Client: The target is dUTPase, and this site mixes aromatic side chains with acidic and basic ones. How can a helical minibinder cover the rings while accommodating the charges?

Target sequence: MNLKKLFELQRQLDERIEQEHPRQDGEDRLEKKILALAVEVGELANETRCFKFWSVKPPSEQAVILEEYADVLRFGLSIGLDILDEMYLDFFPFHWDNITRQFIEIFARIGELGFVIKTGGKRWIKYEYEQLMRLIFGLAPLLGFTWEQVMDAYLRKNAINYERQDSGVY

Starting binder, 73 residues: NKELEEVELKIEWGEKHVQRELLRLAIWVKEKSGGSEESLKQVKKETEFVGGYVKLLREDIAELKEKRDKLKQ

Co-folded model of the target and the binder:
Amino acid sequence: MNLKKLFELQRQLDERIEQEHPRQDGEDRLEKKILALAVEVGELANETRCFKFWSVKPPSEQAVILEEYADVLRFGLSIGLDILDEMYLDFFPFHWDNITRQFIEIFARIGELGFVIKTGGKRWIKYEYEQLMRLIFGLAPLLGFTWEQVMDAYLRKNAINYERQDSGVY
Amino acid sequence: NKELEEVELKIEWGEKHVQRELLRLAIWVKEKSGGSEESLKQVKKETEFVGGYVKLLREDIAELKEKRDKLKQ
Repeated sequence: MNLKKLFELQRQLDERIEQEHPRQDGEDRLEKKILALAVEVGELANETRCFKFWSVKPPSEQAVILEEYADVLRFGLSIGLDILDEMYLDFFPFHWDNITRQFIEIFARIGELGFVIKTGGKRWIKYEYEQLMRLIFGLAPLLGFTWEQVMDAYLRKNAINYERQDSGVY
Repeated sequence: NKELEEVELKIEWGEKHVQRELLRLAIWVKEKSGGSEESLKQVKKETEFVGGYVKLLREDIAELKEKRDKLKQ
């Protein structure tokens, strides 16, 4: 997983958004991004339907779920650009064995991140962000996605073409 | 006195955070029990990650406790 490339692509998107929607004086967008991430995680959970024990409806099609996952990833990366002094390139995925538990743990980390950005030290803030992103990355294989699928979906969402690196192309 | 109350809350919050992270790790490790070689590698890597963080956070808490003691004189 190439986190440096993902953060670079996200930086370009964030710069474009800033140009189209310049911030007002003193505006802090980090807290708004954290709320937006929570909303997108909820939308993703809705498409999986993993918690709906009262319904027999199947999950949404994998393509729909993957598009919602890409939205989650986009906001997660954007938050990192606000929090991290330097890009940490070694976020190894972390997951529980239950999709519903994974979502609960993600929501827990979003809430803690939202609280510690106002009151915590840099070390705690970075740790909560890292744990959150490790859970988000760990969610992809639980939903049945490869990292190639995730990267392709992310690029389509951002309207950025991603060419596969091949050795020996002539 | 307000500063002292804030420092004491940060100490309590930090210690509870450490306890919660160690508990979360212990629960996750228990769920990986019965382990393949791959599960044992994941347990080792995660334990080192969380343990390294906890060590650093405990140092931060120790600094807060020194500040607390100074404010109580």

Consultant: We can follow that change by change. All structures and outcomes here come from computed predictions, not measurements. Residues numbered 92 and above are the target's, and the lower ones are the binder's.

Client: The first step is F49Y/A62Q, both in helix 2. Phe49 lies against target Phe92, Tyr127 and Arg134, while Ala62 has no steady contact. True or false: binding changes very little.

Consultant: False; predicted binding improves, and this becomes the current lead. Tyr49 keeps those neighbours and adds hydrogen bonds to target Glu130 and Gln131. Gln62 makes no lasting contact, so the new hydroxyl is the likelier cause, though it is not tested alone.

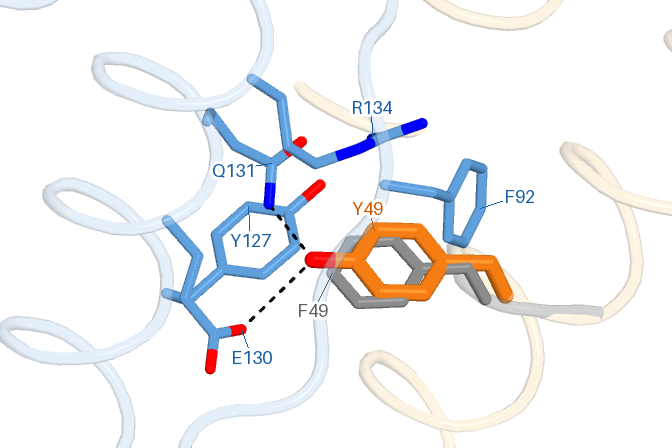
F49Y beside target Phe92, Tyr127, Glu130, Gln131 and Arg134, with the old side chain gray, the new one orange and target residues blue. Here and below, any dashes link polar atoms that lie close in one sampled model; a bond that most other predictions lack is treated as absent in the text.

Client: Next is E21R/L56P. Glu21, in helix 1, forms a salt bridge with target Arg109 and a hydrogen bond to Tyr127. Leu56, in helix 2, rests on Arg123. Is this better, worse or the same?

Consultant: Far worse, by prediction. Arg21 trades those bonds for one to Gln131, and Pro56 touches Arg123 and Tyr127. Reversing the charge and putting proline in a helix could each be costly.

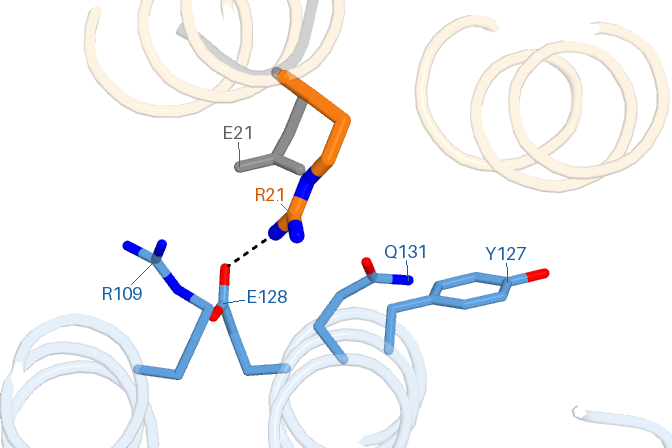
E21R with target Arg109, Tyr127, Glu128 and Gln131.

Client: Consider L56F alone, replacing the leucine against Arg123. Does it raise, lower or preserve binding?

Consultant: It lowers predicted binding. Phe56 still meets Arg123, but binder Trp13 loses Thr119 and Tyr49 loses Tyr127. The rigid ring may shift how the helices sit.

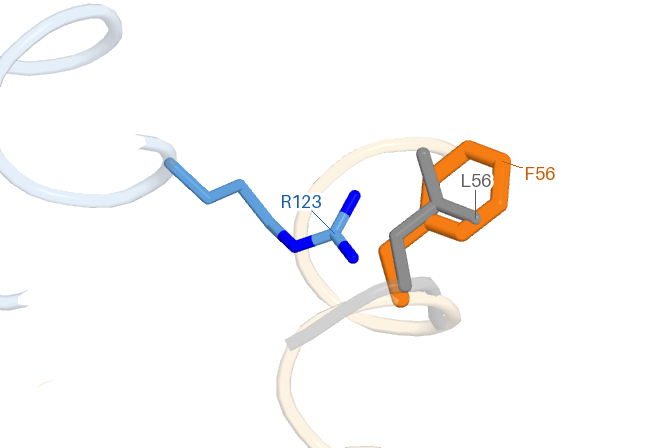
L56F beside target Arg123.

Client: In the current lead, Glu31 of helix 1 touches Trp96 and pairs with Arg101. Could E31L cost the binder some grip?

Consultant: Yes, the modelled grip loosens. Leucine keeps Trp96 but cannot form the salt bridge, which probably explains the loss. Tyr49 also parts from Gln131.

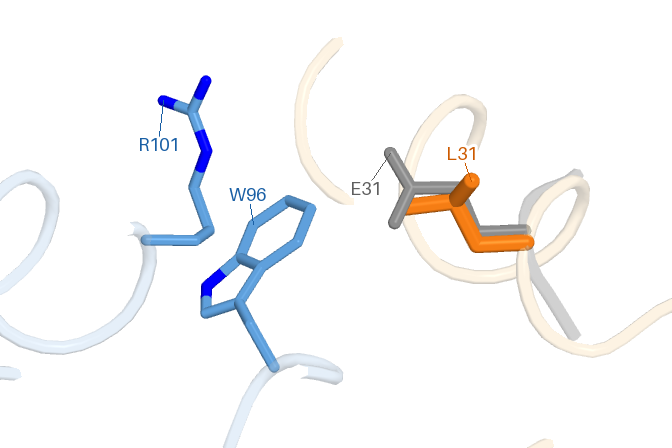
E31L with target Trp96 and Arg101.

Client: Arg24, in helix 1, lies against the similarly charged Arg109. Glu46, in helix 2, touches Phe94 and pairs with Arg134. Does R24D/E46M make the binder stickier?

Consultant: No, it is predicted to be about equally sticky, so the lead stays. Asp24 only grazes Trp96 and Arg109. Met46 keeps Phe94 and reaches Gln131 but gives up the salt bridge. Either both changes matter little or they offset each other.

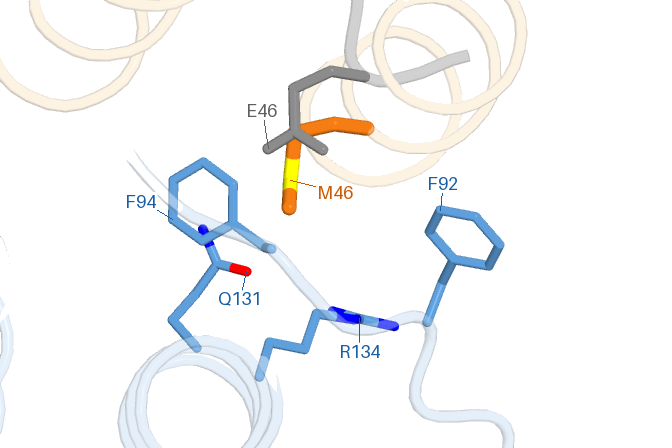
E46M among target Phe92, Phe94, Gln131 and Arg134.

Client: Leu57, in helix 2, just brushes Arg123. Following L57F, how does the binder compare with the current lead?

Consultant: It is predicted to bind far better and becomes the lead. Phe57 nestles against Arg123, Trp124 and Tyr127, apparently filling space that leucine leaves open. Binder Val18 now meets Trp124, and Tyr53 hydrogen-bonds to Lys126 and Glu130. Together these seem to outweigh losses such as the hydrogen bond from binder His17 to Trp124.

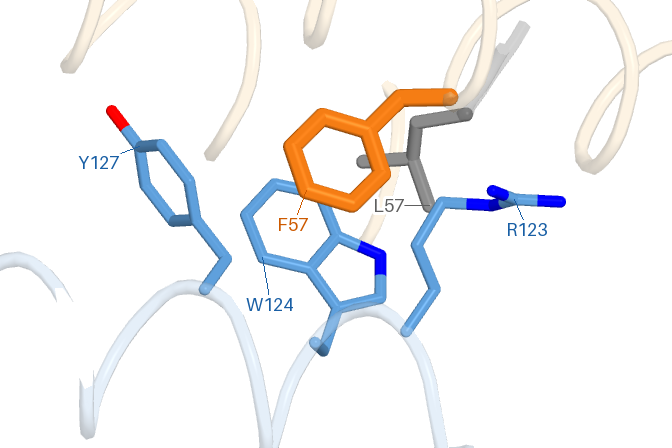
L57F with target Arg123, Trp124 and Tyr127.

Client: Val43, in helix 2, has no lasting target contact. True or false: V43I changes binding very little.

Consultant: True, as predicted, and the lead is unchanged. Ile43 stays off the target too, so its extra carbon presumably has nothing there to cover.

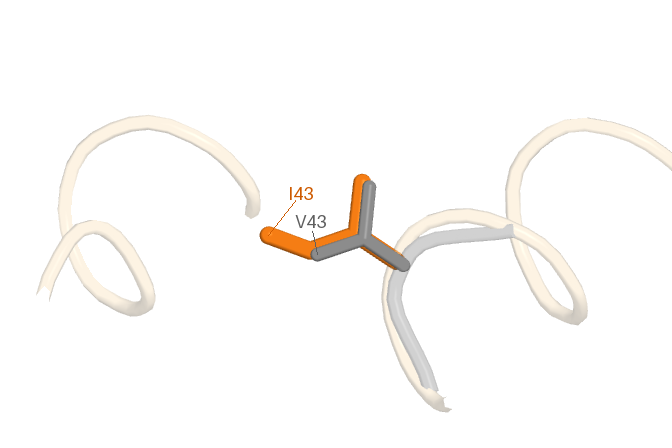
V43I, with no target residue close enough to draw.

Client: Lys55, in the same helix, also lacks a steady partner. Is K55A better, worse or the same?

Consultant: The same in predicted binding, so it is not kept. Ala55 makes no contact either. A salt bridge appears between binder Arg20 and Glu128, without evident benefit.

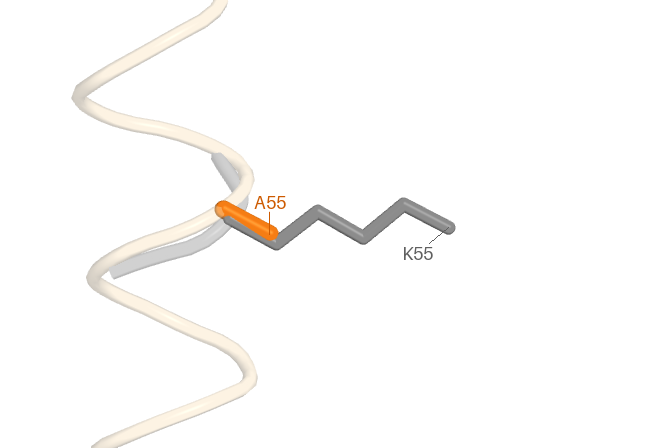
K55A, with no target residue within drawing range.

Client: Consider E31K/Y49F. Glu31 touches Trp96 and pairs with Arg101, while Tyr49 hydrogen-bonds to Glu130 and Gln131. Does this raise, lower or preserve binding?

Consultant: It lowers computed binding. Lys31 keeps Trp96 but loses the salt bridge, and Phe49 stays among its neighbours without the hydrogen bonds. Both losses fit earlier steps, but their shares cannot be separated.

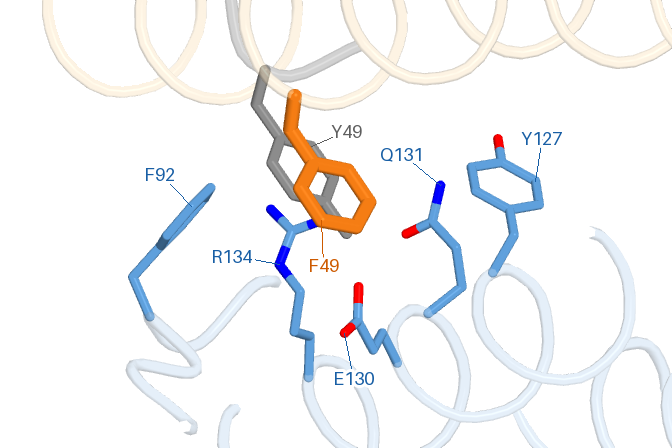
Y49F with target Phe92, Tyr127, Glu130, Gln131 and Arg134.

Client: Gly14, in helix 1, skims Trp124, and Asp60, in helix 2, forms a salt bridge with Arg123. Could G14Y/D60M cost some grip?

Consultant: Yes, the predicted grip loosens greatly. Tyr14 lies against Trp124, while Val18 loses that contact, which suggests crowding. Met60 touches Arg123 without pairing with its charge, although binder Glu63 picks up that role. Either change could be responsible.

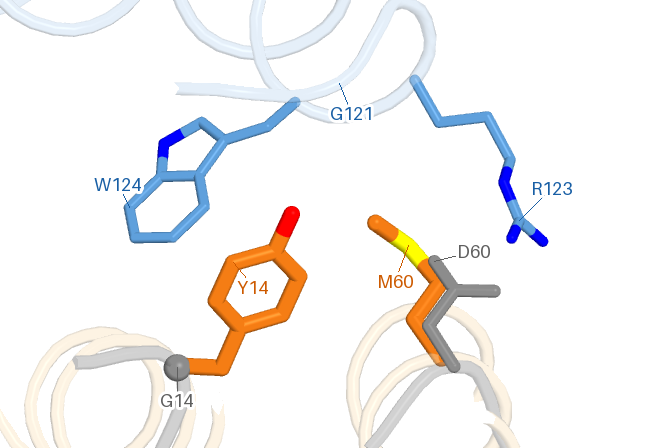
D60M and G14Y near target Gly121, Arg123 and Trp124.

Client: Trp13, in helix 1, covers Phe115, Val116 and Trp124, and Phe57 contacts Arg123, Trp124 and Tyr127. Does W13M/F57I make the binder stickier?

Consultant: No, less sticky in the prediction. Met13 exchanges Val116 for Thr119, and Ile57 retains only Arg123. Losing the ring at 57 is a plausible cause, given how leucine fares there, but Trp13 may matter too.

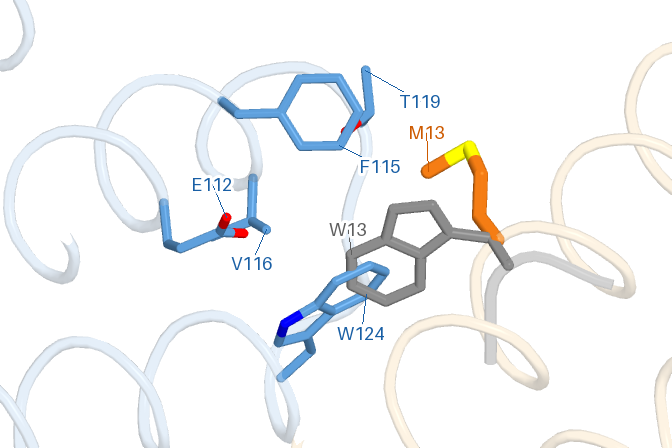
W13M with target Glu112, Phe115, Val116, Thr119 and Trp124.

Client: Lys32, in helix 1, pairs with Asp97 in a target loop, and Lys55 has no steady contact. Following K32R/K55A, how does the binder compare?

Consultant: It is expected to bind comparably, and the lead stands. Arg32 swaps the salt bridge for a hydrogen bond to the His95 backbone, while Ala55 stays clear. Since K55A alone is neutral, this looks like an even trade.

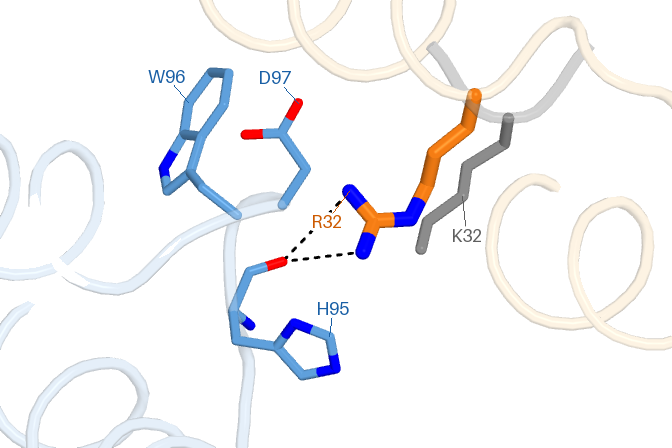
K32R beside target His95, Trp96 and Asp97.

Client: Glu31 pairs with Arg101, and Asp60 with Arg123. True or false: E31D/D60E changes binding very little.

Consultant: False; predicted binding deteriorates. Glu60 keeps its salt bridge, but the shorter Asp31 loses Arg101 and only brushes Trp96 and Asp97. Position 31 probably needs reach as well as charge, though D60E may contribute.

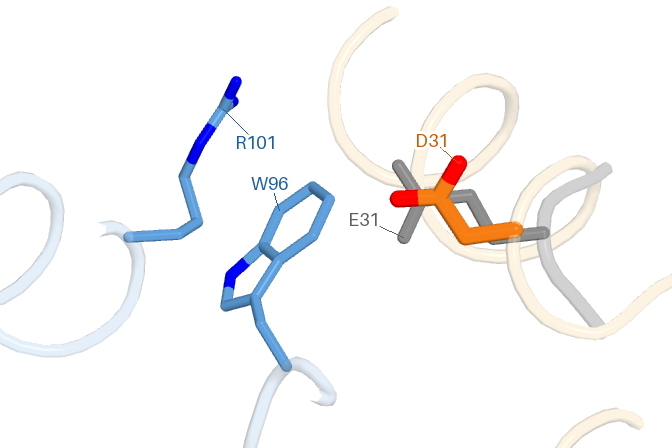
E31D with target Trp96 and Arg101.

Client: In this lead, Arg24 lies against Trp96 and Arg109 and pairs with Glu105. Is R24N better, worse or the same?

Consultant: The same, by prediction, so it is not adopted. Asn24 hardly reaches those residues. Relief from repulsion by Arg109 may balance the lost salt bridge, and binder Arg20 also gains contacts with Glu112 and Glu128.

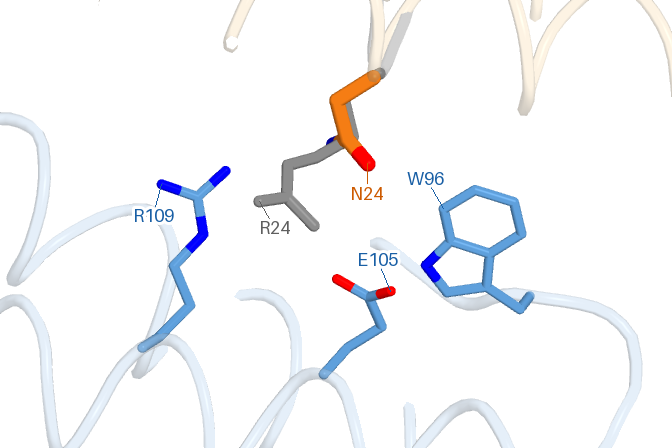
R24N with target Trp96, Glu105 and Arg109.

Client: Consider R24M, replacing that same arginine. Does it raise, lower or preserve binding?

Consultant: It preserves predicted binding, and Arg24 stays. Met24 keeps only Trp96, again suggesting that the arginine's attraction and repulsion roughly cancel.

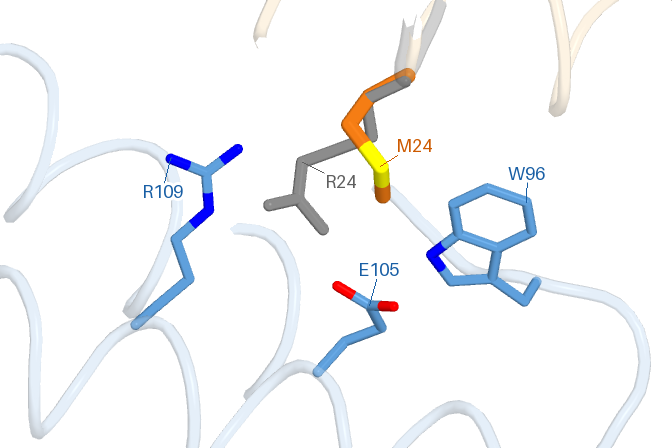
R24M with target Trp96, Glu105 and Arg109.

Client: Glu46 touches Phe94 and pairs with Arg134, while Phe57 sits against Arg123, Trp124 and Tyr127. Could E46K/F57S cost some grip?

Consultant: Yes, the modelled grip is far looser. Lys46 keeps Phe94 but brings positive charge near Arg134. Ser57 offers just a hydrogen bond to Trp124, which His17 and Val18 no longer cover. The missing ring probably matters, and the charge reversal may add to it.

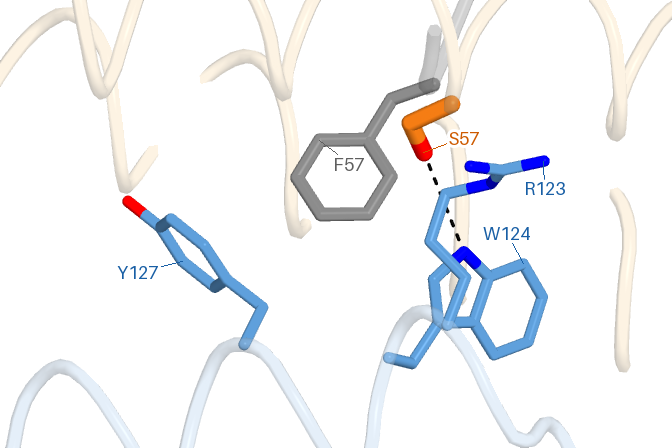
F57S with target Arg123, Trp124 and Tyr127.

Client: Leu56 rests on Arg123. Does L56M make the binder stickier?

Consultant: No, about equally sticky by prediction, so leucine remains. Met56 makes the same contact, and its flexible chain may fit where a rigid ring does not.

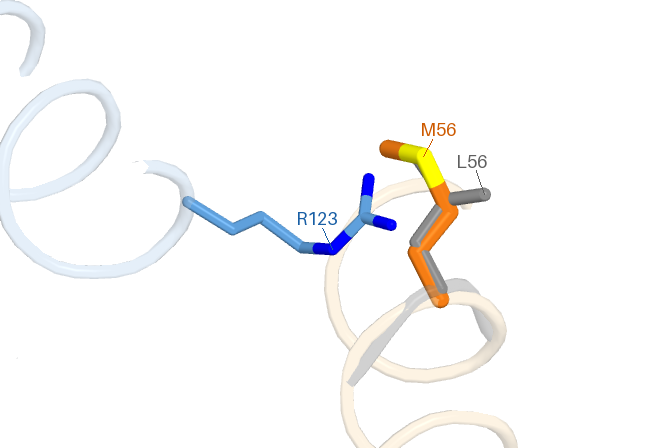
L56M beside target Arg123.

Client: Which design comes out best overall?

Consultant: The one carrying F49Y/L57F/A62Q. It is predicted to bind far better than the start, with a confidently modelled interface.

Final binder: NKELEEVELKIEWGEKHVQRELLRLAIWVKEKSGGSEESLKQVKKETEYVGGYVKLFREDIQELKEKRDKLKQ

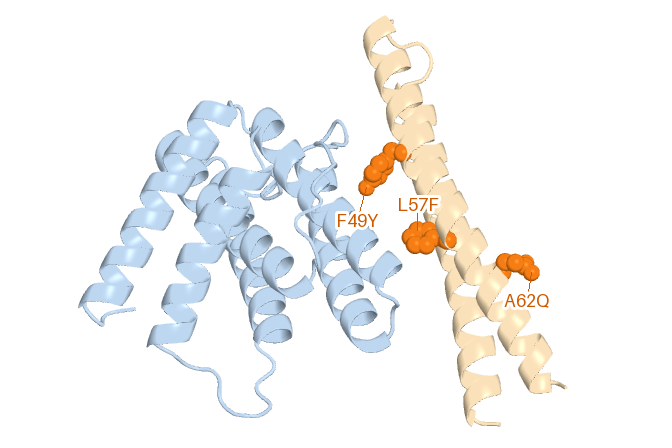
The whole final complex, with the target pale blue, the binder pale orange and side chains that differ from the start as orange spheres.

Client: So what does this target want from a binder?

Consultant: The predictions most clearly favor an aromatic ring at binder position 57, against target Arg123, Trp124 and Tyr127. They also favor a long acidic side chain at 31 to reach Arg101 and, less certainly, tyrosine at 49 to bond with Glu130 and Gln131. Position 56 suits leucine or methionine.

Binder Trp13, Glu21 and Asp60 look worth keeping, though each is changed only alongside another residue. Trp28, against target Phe94 and Trp96, and Tyr53, against Tyr127, also carry the modelled interface but are never varied. Positions 24, 32, 43 and 55 tolerate the replacements tried.

The predictions argue against smaller side chains at 57, phenylalanine at 56 and losing the charge or reach at 31. On the weaker evidence of paired changes, they also discourage proline at 56, bulk at 14, and positive charges at 21 or 46, where the binder faces the target's arginines.